Designing an antibody Fv against an ArsR family regulator

The binder covered a mostly helical surface of an ArsR family transcriptional regulator from the Bacillus cereus group, where hydrophobic and charged side chains lay beside a glycine-containing loop. All structures were computer models, and all binding outcomes were predictions drawn from them, not measurements.

Target sequence: MFEDELEVTVSENDLAMLKKISNPIRMQIVIELSLVDEYSVSELMKILGVSRSTIAIALMDLRRLNIVASRPVLQRMYYRLISEKARRVVMALI

Starting Fv: VH: QVQLVQSGAEMKKPGASVKVSCKASGYNFVLIVIHWVRQAPGQGLEWMGWINMYYNYTNYAQKFQDWVTMTRDTSINTAYMELRLRSDDTAVYYCARMVALYKSRPNDDWGQGTLVTVSS VL: DIQMTQSPSFLSASVGDRVTITCRASQGIRNYLAWYQQKPGKAPKLLIYATSNLERGVPSRFGGSGSGTEFTLTISSLQPEDFATYYCQQDDLESYTFGPGTKVEIK

Folding the sequences together gives this model.
């Protein structure tokens, strides 16, 4: 079969990234962070209109795949997009 | 353009319920947050709560927690606010997409308002 | 619950006047404050978000300042179309509270 002989395809990390951002909450987080440098957790809650725990879980999933990074400022946690591949994927969709 | 179109004026008695609709158009329904705000005649604006149209998440102002219900019907892109009426609930009820710290886009999308009159 | 107050409740002014409206929060809300303009029979219109940022299309004669618990809206030279009621609104965390409003009328 032709696919058995392919040398280069989508990496496991890139496939995992695509799988994770296909969720509506995680997709919208990546879109918002592609348009603005940083948002706090509370800002993302307001933008998406979901609970704090929902945002926290989504951000944890994205952070484990190095799609976003966190930065503490005083008593707040800010997130920014650090995956250029994720940025390019969402920008192609919008 | 985003448009929010509300149902027409209603006259009710104390103890009845009212269900005001807010039809949204001009954007994807996914991840849209609709706020409800009321204004009694000659009075100020009073925030009632919001609903996420996609996930059906609600956040009610503490004052309204036990008497307002916000729902939606995604098949027709419509949010609803249902309130069990008291004699002092005469007001114009607005649905809105309100701006907070939204750096990526401005918004100023308000429905036209729905007058609900409560008379005994 | 965060309580919001505004002063004055009412003011009478002439075209060309400088107008200042004050908004106070019962606890710190950082810069999470908006200003709305409302004309009779109309829905509110956003003027300023995050204390000092003008919404698109809002004239530069409008300005906002403040932090923490005290905020101001300034109209540097009042125009005929500026006679309206002005509301502050805090949007810190999970609640949204409007001030009681300030009515600006022609003198």
């Amino acid at each position: 079969m032709f696919e058995d002989e392919l040398e280069v395809t989508v990496s496991e990390n890139d496939l995992a990234m695509l799988k994770k951002i296909s969720n509506p909450i995680r997709m919208q987080i990546v879109i918002e962070l592609s348009l603005v440098d940083e948002y706090s957790v509370s800002e993302l809650m307001k933008i998406l209109g979901v609970s704090r725990s929902t945002i926290a879980i989504a951000l944890m999933d994205l952070r484990r795949l190095n799609i976003v990074a966190s930065r503490p400022v005083l008593q707040r946690m800010y997130y920014r997009l650090i995956s250029e591949k994720a940025r390019r994927v969402v920008m192609a969709l919008i | 353009q985003v448009q929010l179109v509300q149902s027409g004026a209603e006259m009710k008695k104390p103890g009845a319920s009212v269900k005001v609709s807010c039809k949204a158009s001009g954007y994807n329904f996914v991840l849209i947050v609709i706020h409800w705000v009321r204004q009694a005649p000659g009075q100020g604006l009073e925030w009632m709560g919001w609903i996420n149209m996609y996930y059906n998440y609600t956040n009610y102002a503490q004052k309204f927690q036990d008497w307002v219900t916000m729902t939606r019907d995604t098949s027709i892109n419509t949010a609803y606010m249902e309130l069990r009426l008291r004699s002092d609930d005469t007001a114009v009820y607005y649905c809105a997409r309100m701006v907070a710290l939204y750096k990526s886009r401005p918004n100023d999308d308000w429905g036209q308002g729905t007058l609900v009159t409560v008379s005994s | 619950d965060i309580q919001m107050t505004q002063s004055p409740s009412f003011l009478s002014a002439s075209v060309g006047d400088r107008v200042t409206i004050t908004c106070r929060a019962s606890q710190g809300i950082r810069n999470y404050l908006a200003w709305y303009q409302q004309k009779p029979g109309k829905a509110p219109k956003l003027l300023i978000y995050a204390t000092s940022n003008l919404e698109r299309g809002v004239p530069s004669r409008f300005g906002g300042s403040g932090s923490g618990t005290e905020f101001t809206l300034t109209i540097s030279s009042l125009q005929p179309e500026d006679f309206a009621t002005y509301y502050c609104q805090q949007d810190d965390l999970e609640s949204y509270t409007f001030g009681p409003g300030t009515k600006v009328e022609i003198k």

The prefixes H: and L: mark the binder's heavy and light chains, each numbered sequentially; target residues have no prefix. The starting design was the first lead.

1. With H:p.Leu101Arg and L:p.Asp92Pro, predicted affinity decreased relative to the current lead. H:Leu101 had rested against Glu43, while L:Asp92 grazed Lys46. Arginine might have paired with the glutamate, but the variant could not be placed reliably. Proline may have distorted its loop.

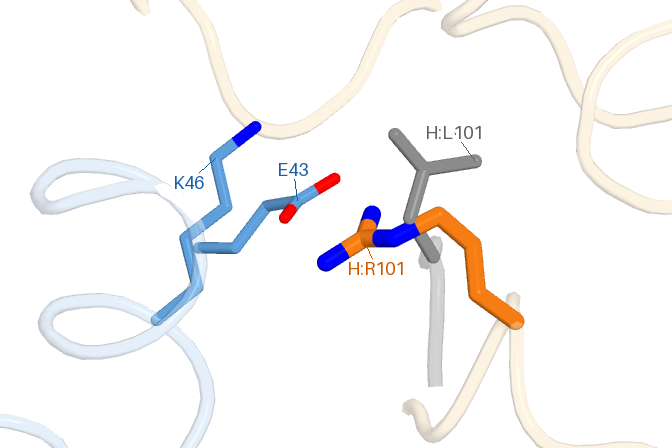
H:p.Leu101Arg overlaid on the lead's pose near Glu43 and Lys46, with the old side chain gray, the new orange and target residues blue. Throughout, dashed lines are the polar contacts of just the one model drawn; the text goes by what most predictions agree on, which may be fewer bonds.

2. Once H:p.Tyr57Asn and L:p.Tyr96Leu were in the sequence, computed affinity was lower. H:Tyr57 had packed against Val50, and L:Tyr96 had brushed Lys46. No dependable pose emerged, but small, polar asparagine probably covered the valine poorly.

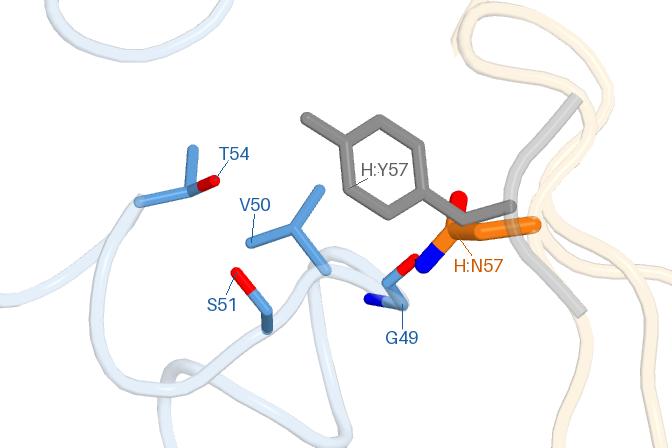
H:p.Tyr57Asn beside Gly49, Val50 and Ser51.

3. The H:p.Tyr57Met, H:p.Ser104Met form was predicted to grip less tightly. It removed the ring beside Val50 and added bulk where serine had skimmed Leu35 and Val36. Its placement was uncertain, but hydrophobicity alone seemed insufficient.

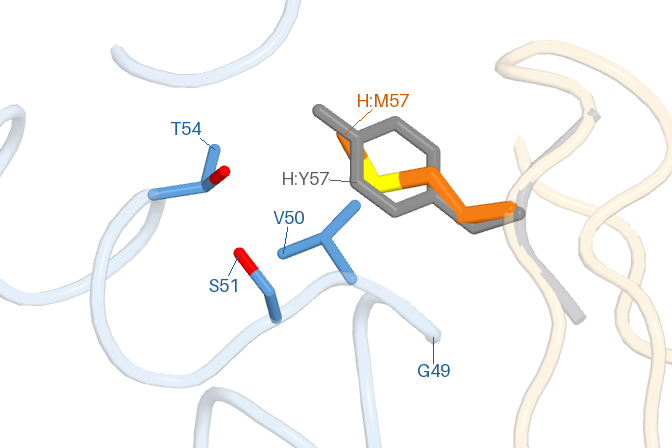
H:p.Tyr57Met beside Gly49, Val50 and Ser51.

4. Swapping in H:p.Tyr54Asp and L:p.Asp91Ile gave a weaker predicted binder. H:Tyr54 had lain against Pro24, and the L:Asp91 backbone had hydrogen-bonded to Lys46. The new contacts were unresolved, though aspartate was plausibly a poor partner for proline's nonpolar ring.

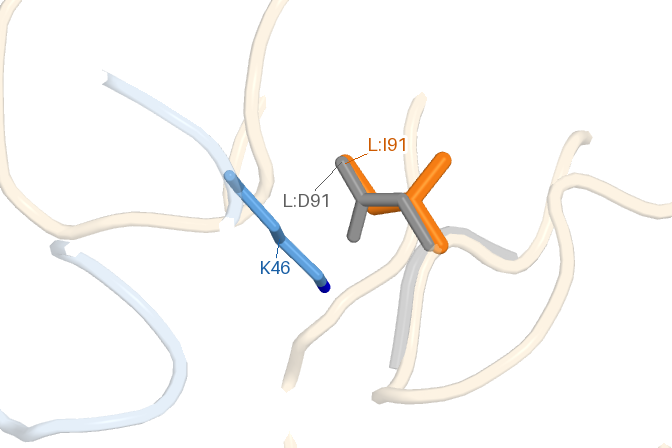
L:p.Asp91Ile overlaid on the lead's pose near Lys46.

5. The modelled affinity conferred by H:p.Val33Tyr and L:p.Tyr96Arg trailed that of the current lead. H:Val33 had lightly touched the stretch from Lys46 to Gly49, and L:Tyr96 had bordered Lys46. Crowding by tyrosine and repulsion between arginine and lysine were both possible, with no reliable structure to distinguish them.

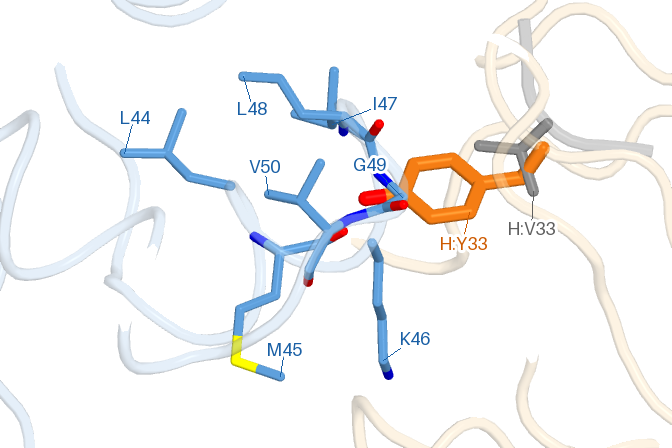
H:p.Val33Tyr overlaid on the lead's pose along Leu44 to Val50.

6. H:p.Asn52Phe and H:p.Lys103Trp were predicted to leave a poorer binder. H:Asn52 had hydrogen-bonded to the backbone of Leu48 and Gly49, while H:Lys103 leaned on Val36. The variant found no convincing position, perhaps because the large rings lacked room.

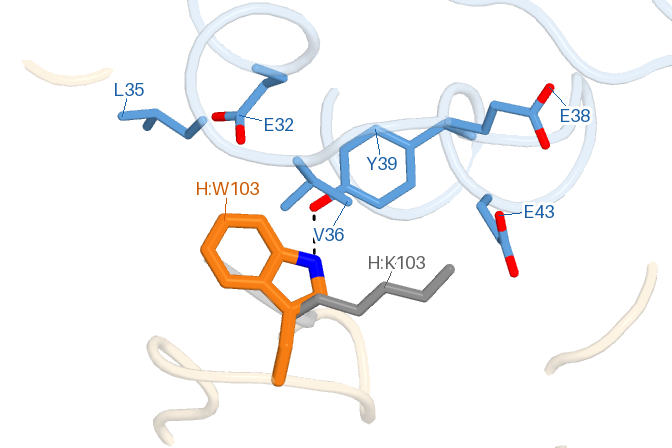
H:p.Lys103Trp among Val36, Glu38, Tyr39 and Glu43.

7. With H:p.Asn52Asp and H:p.Tyr57Val, expected affinity decreased. Aspartate lacked the amide with which asparagine could donate hydrogen bonds to Leu48 and Gly49, and valine had less reach toward Val50. Either could have mattered, as the geometry remained unsettled.

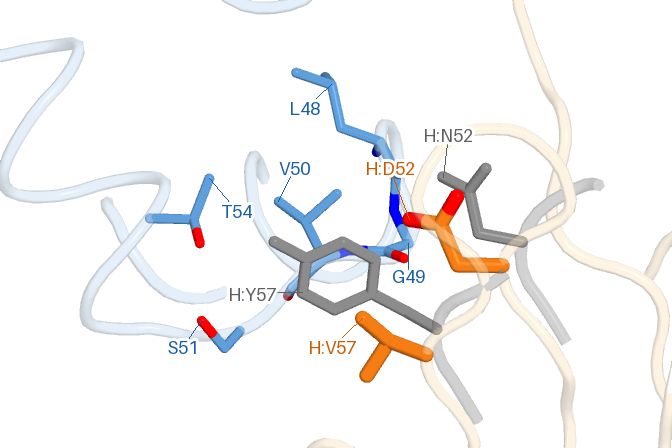
H:p.Asn52Asp and H:p.Tyr57Val overlaid on the lead's pose near Leu48, Gly49 and Val50.

8. Once H:p.Tyr102Glu and L:p.Asp91Phe were introduced, predicted affinity was lower. The original residues had supplied packing against Ile47 and a main-chain hydrogen bond to Lys46, respectively. No trustworthy complex resulted, but a carboxylate probably suited the isoleucine less than a ring did.

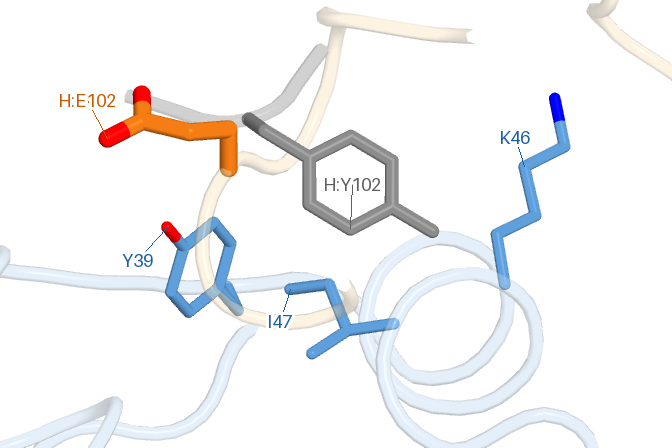
H:p.Tyr102Glu overlaid on the lead's pose near Tyr39, Lys46 and Ile47.

9. The H:p.Val33Met, H:p.Lys103Trp form was computed to hold the target less tightly. Both side chains grew, one beside Lys46 to Gly49 and the other beside Val36. Crowding or the lost positive charge may have hurt, although the binding mode was unclear.

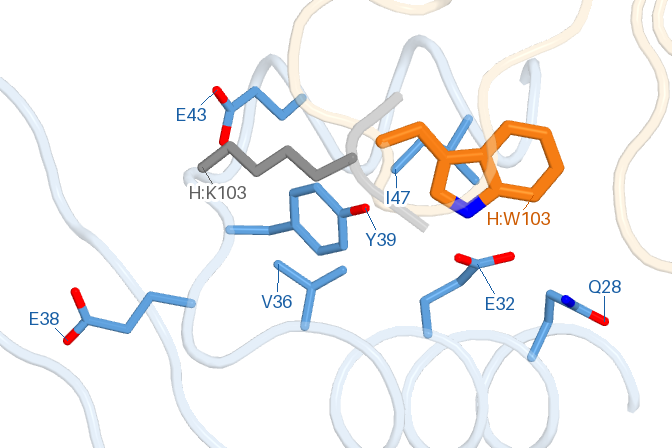
H:p.Lys103Trp overlaid on the lead's pose near Val36, Tyr39 and Glu43.

10. Swapping in H:p.Leu31Phe and L:p.Asp92Phe produced a far stronger predicted binder, which became the current lead. Where H:Leu31 had packed only against Gln28, phenylalanine also reached Pro24, Ile25 and Leu48, a hydrophobic patch suited to a broad ring. L:Phe92 still grazed Lys46 and now brushed Arg76. Elsewhere, H:Tyr57 settled against Gly49, L:Tyr96 against Lys46, and L:Tyr32 hydrogen-bonded to Glu43, while H:Arg105 lost its salt bridge to Glu32. Covering the patch plausibly helped, but neither edit was tested alone.

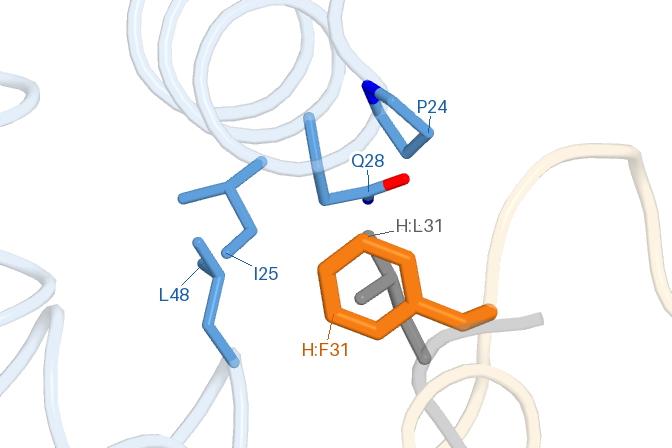
H:p.Leu31Phe among Pro24, Ile25, Gln28 and Leu48.

11. Predicted affinity with H:p.Tyr57Ala and H:p.Ser104Ala trailed far behind that of the current lead. At H:57, packing against Gly49 and Val50 dwindled to a faint touch on Gly49. H:Ala104 gave up serine's packing against Leu35 and merely skimmed Val36 and Tyr39. H:Tyr55 picked up Val50, apparently too little compensation for the lost surface.

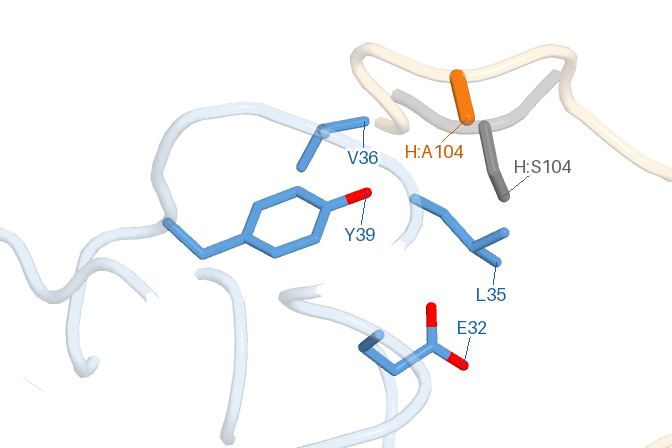
H:p.Ser104Ala near Leu35, Val36 and Tyr39.

12. H:p.Asn52Gly and L:p.Leu93Ser were predicted to make a far better binder, and both were carried forward. Glycine surrendered the hydrogen bonds to Leu48 and Gly49, keeping only slight contact with Gly49, while L:Ser93 preserved a backbone hydrogen bond to Lys46. H:Tyr55 gained packing against Val50, and H:Lys103 lost a salt bridge to Glu43. L:Arg30 left the like-charged Arg76 to lie against Leu74 and hydrogen-bond to Tyr78. The benefit may therefore have been indirect, through resettled loops and relieved repulsion.

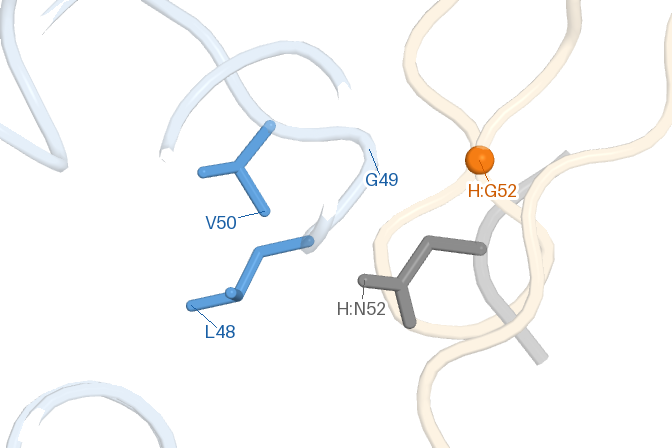
H:p.Asn52Gly beside Leu48, Gly49 and Val50.

13. With H:p.Ala100Asn and L:p.Ser95Tyr, computed affinity decreased relative to the current lead. Neither original residue had steadily touched the target, nor did L:Tyr95. H:Asn100 reached Ile47, but H:Tyr102 lost its hydrogen bond to that residue's backbone, H:Leu101 left Lys46, and H:Tyr57 left Gly49. These losses seemingly outweighed the gains, which included the restored salt bridge between H:Arg105 and Glu32.

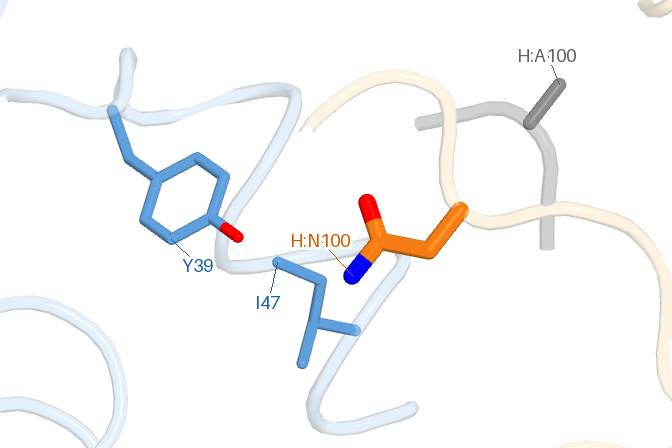
H:p.Ala100Asn near Tyr39 and Ile47.

14. Once H:p.Tyr102Leu and L:p.Ser93Leu were in place, modelled affinity was much lower. H:Leu102 still packed against Ile47 but had no hydroxyl to bond with its backbone, and H:Lys103 lost its hydrogen bond to the Glu38 backbone. L:Leu93 kept the main-chain bond to Lys46. Lost polar contacts offered one explanation, though reversing the earlier serine edit may also have mattered.

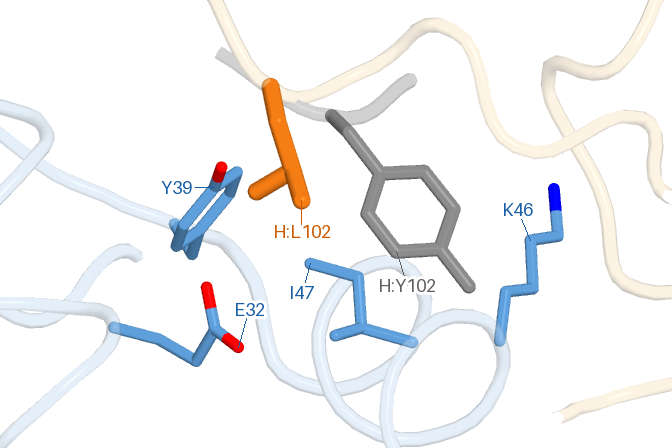
H:p.Tyr102Leu near Tyr39, Lys46 and Ile47.

15. The H:p.Gly52Glu, L:p.Tyr96Leu form was expected to grip far less tightly. H:Gly52 had sat beside Gly49, and L:Tyr96 had packed against Lys46. No credible arrangement was found; glutamate may have forced bulk and charge against the target's loop, while leucine removed a ring from the lysine.

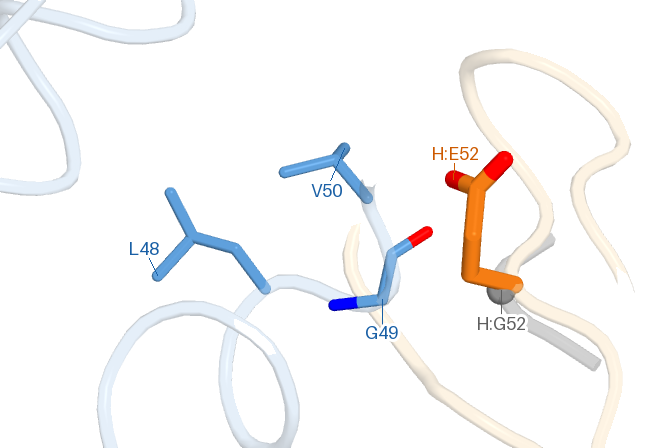
H:p.Gly52Glu overlaid on the lead's pose near Leu48, Gly49 and Val50.

16. Swapping in H:p.Val33Arg and L:p.Ser93Thr gave a much weaker predicted binder. Long, charged arginine probably fitted badly where valine had skirted Lys46 to Gly49. Without a dependable pose, the fate of the backbone bond from L:93 to Lys46 was unknown.

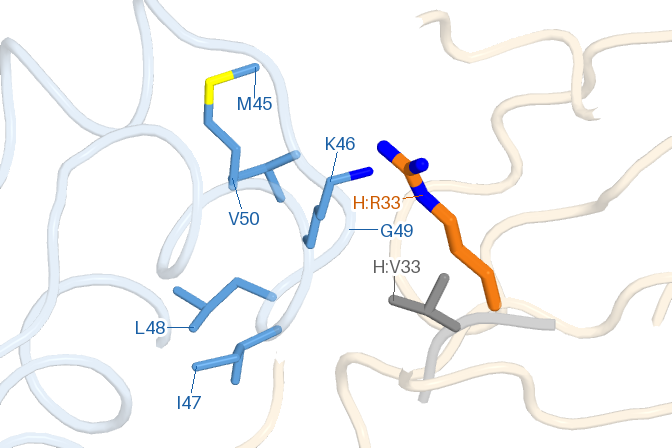
H:p.Val33Arg along Met45 to Val50.

17. The predicted affinity conferred by H:p.Lys103Arg and L:p.Glu94Asp roughly equalled that of the current lead, which was retained. H:Arg103 kept the contacts with Val36 and Tyr39 but lost the hydrogen bond to the Glu38 backbone. L:Asp94 preserved packing against Met45 and a salt bridge to Arg52, adding a hydrogen bond to Ser42. With both charges conserved, gains and losses apparently balanced.

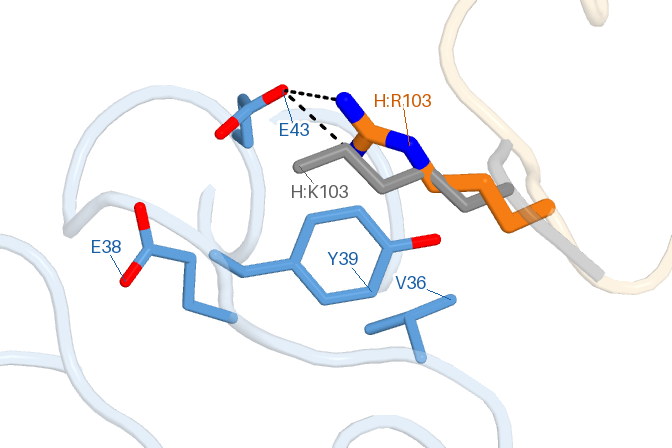
H:p.Lys103Arg among Val36, Glu38, Tyr39 and Glu43.

The best design overall was variant 12, carrying H:p.Leu31Phe, H:p.Asn52Gly, L:p.Asp92Phe and L:p.Leu93Ser. Its interface was modelled confidently, and it was predicted to bind far better than the start.

Final Fv: VH: QVQLVQSGAEMKKPGASVKVSCKASGYNFVFIVIHWVRQAPGQGLEWMGWIGMYYNYTNYAQKFQDWVTMTRDTSINTAYMELRLRSDDTAVYYCARMVALYKSRPNDDWGQGTLVTVSS VL: DIQMTQSPSFLSASVGDRVTITCRASQGIRNYLAWYQQKPGKAPKLLIYATSNLERGVPSRFGGSGSGTEFTLTISSLQPEDFATYYCQQDFSESYTFGPGTKVEIK

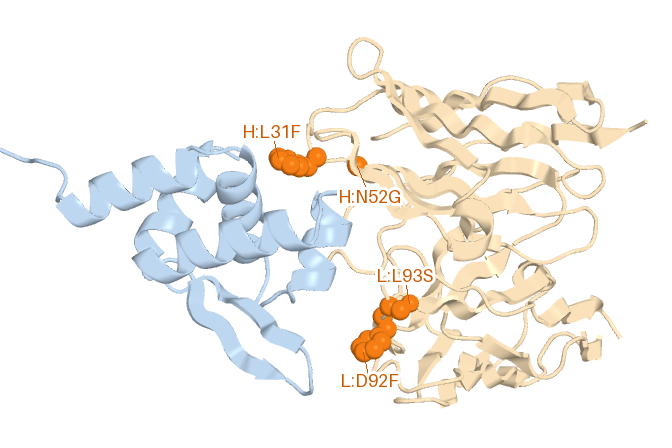
The whole final complex, with the target pale blue, the binder pale orange and side chains differing from the start as orange spheres.

Because edits came in pairs, single-position preferences remained inferences. The predictions favored aromatic cover for the target's hydrophobic surface: H:Phe31 over Pro24, Ile25 and Leu48, H:Tyr54 on Pro24, H:Tyr57 along Gly49 to Ser51, and H:Tyr102 both packing and hydrogen-bonding at Ile47. In the light chain, they favored L:Phe92 against Arg76 and L:Tyr96 against Lys46, which was also held by the backbones of L:Asp91 and L:Ser93.

They further favored small residues at H:52 and L:93, and accepted either basic side chain tried at H:103 and either acid at L:94, opposite Arg52. They disfavored enlarging H:Val33, placing bulk or negative charge at H:52, putting tryptophan at H:103, and replacing the tyrosines at H:54, H:57, H:102 or L:96.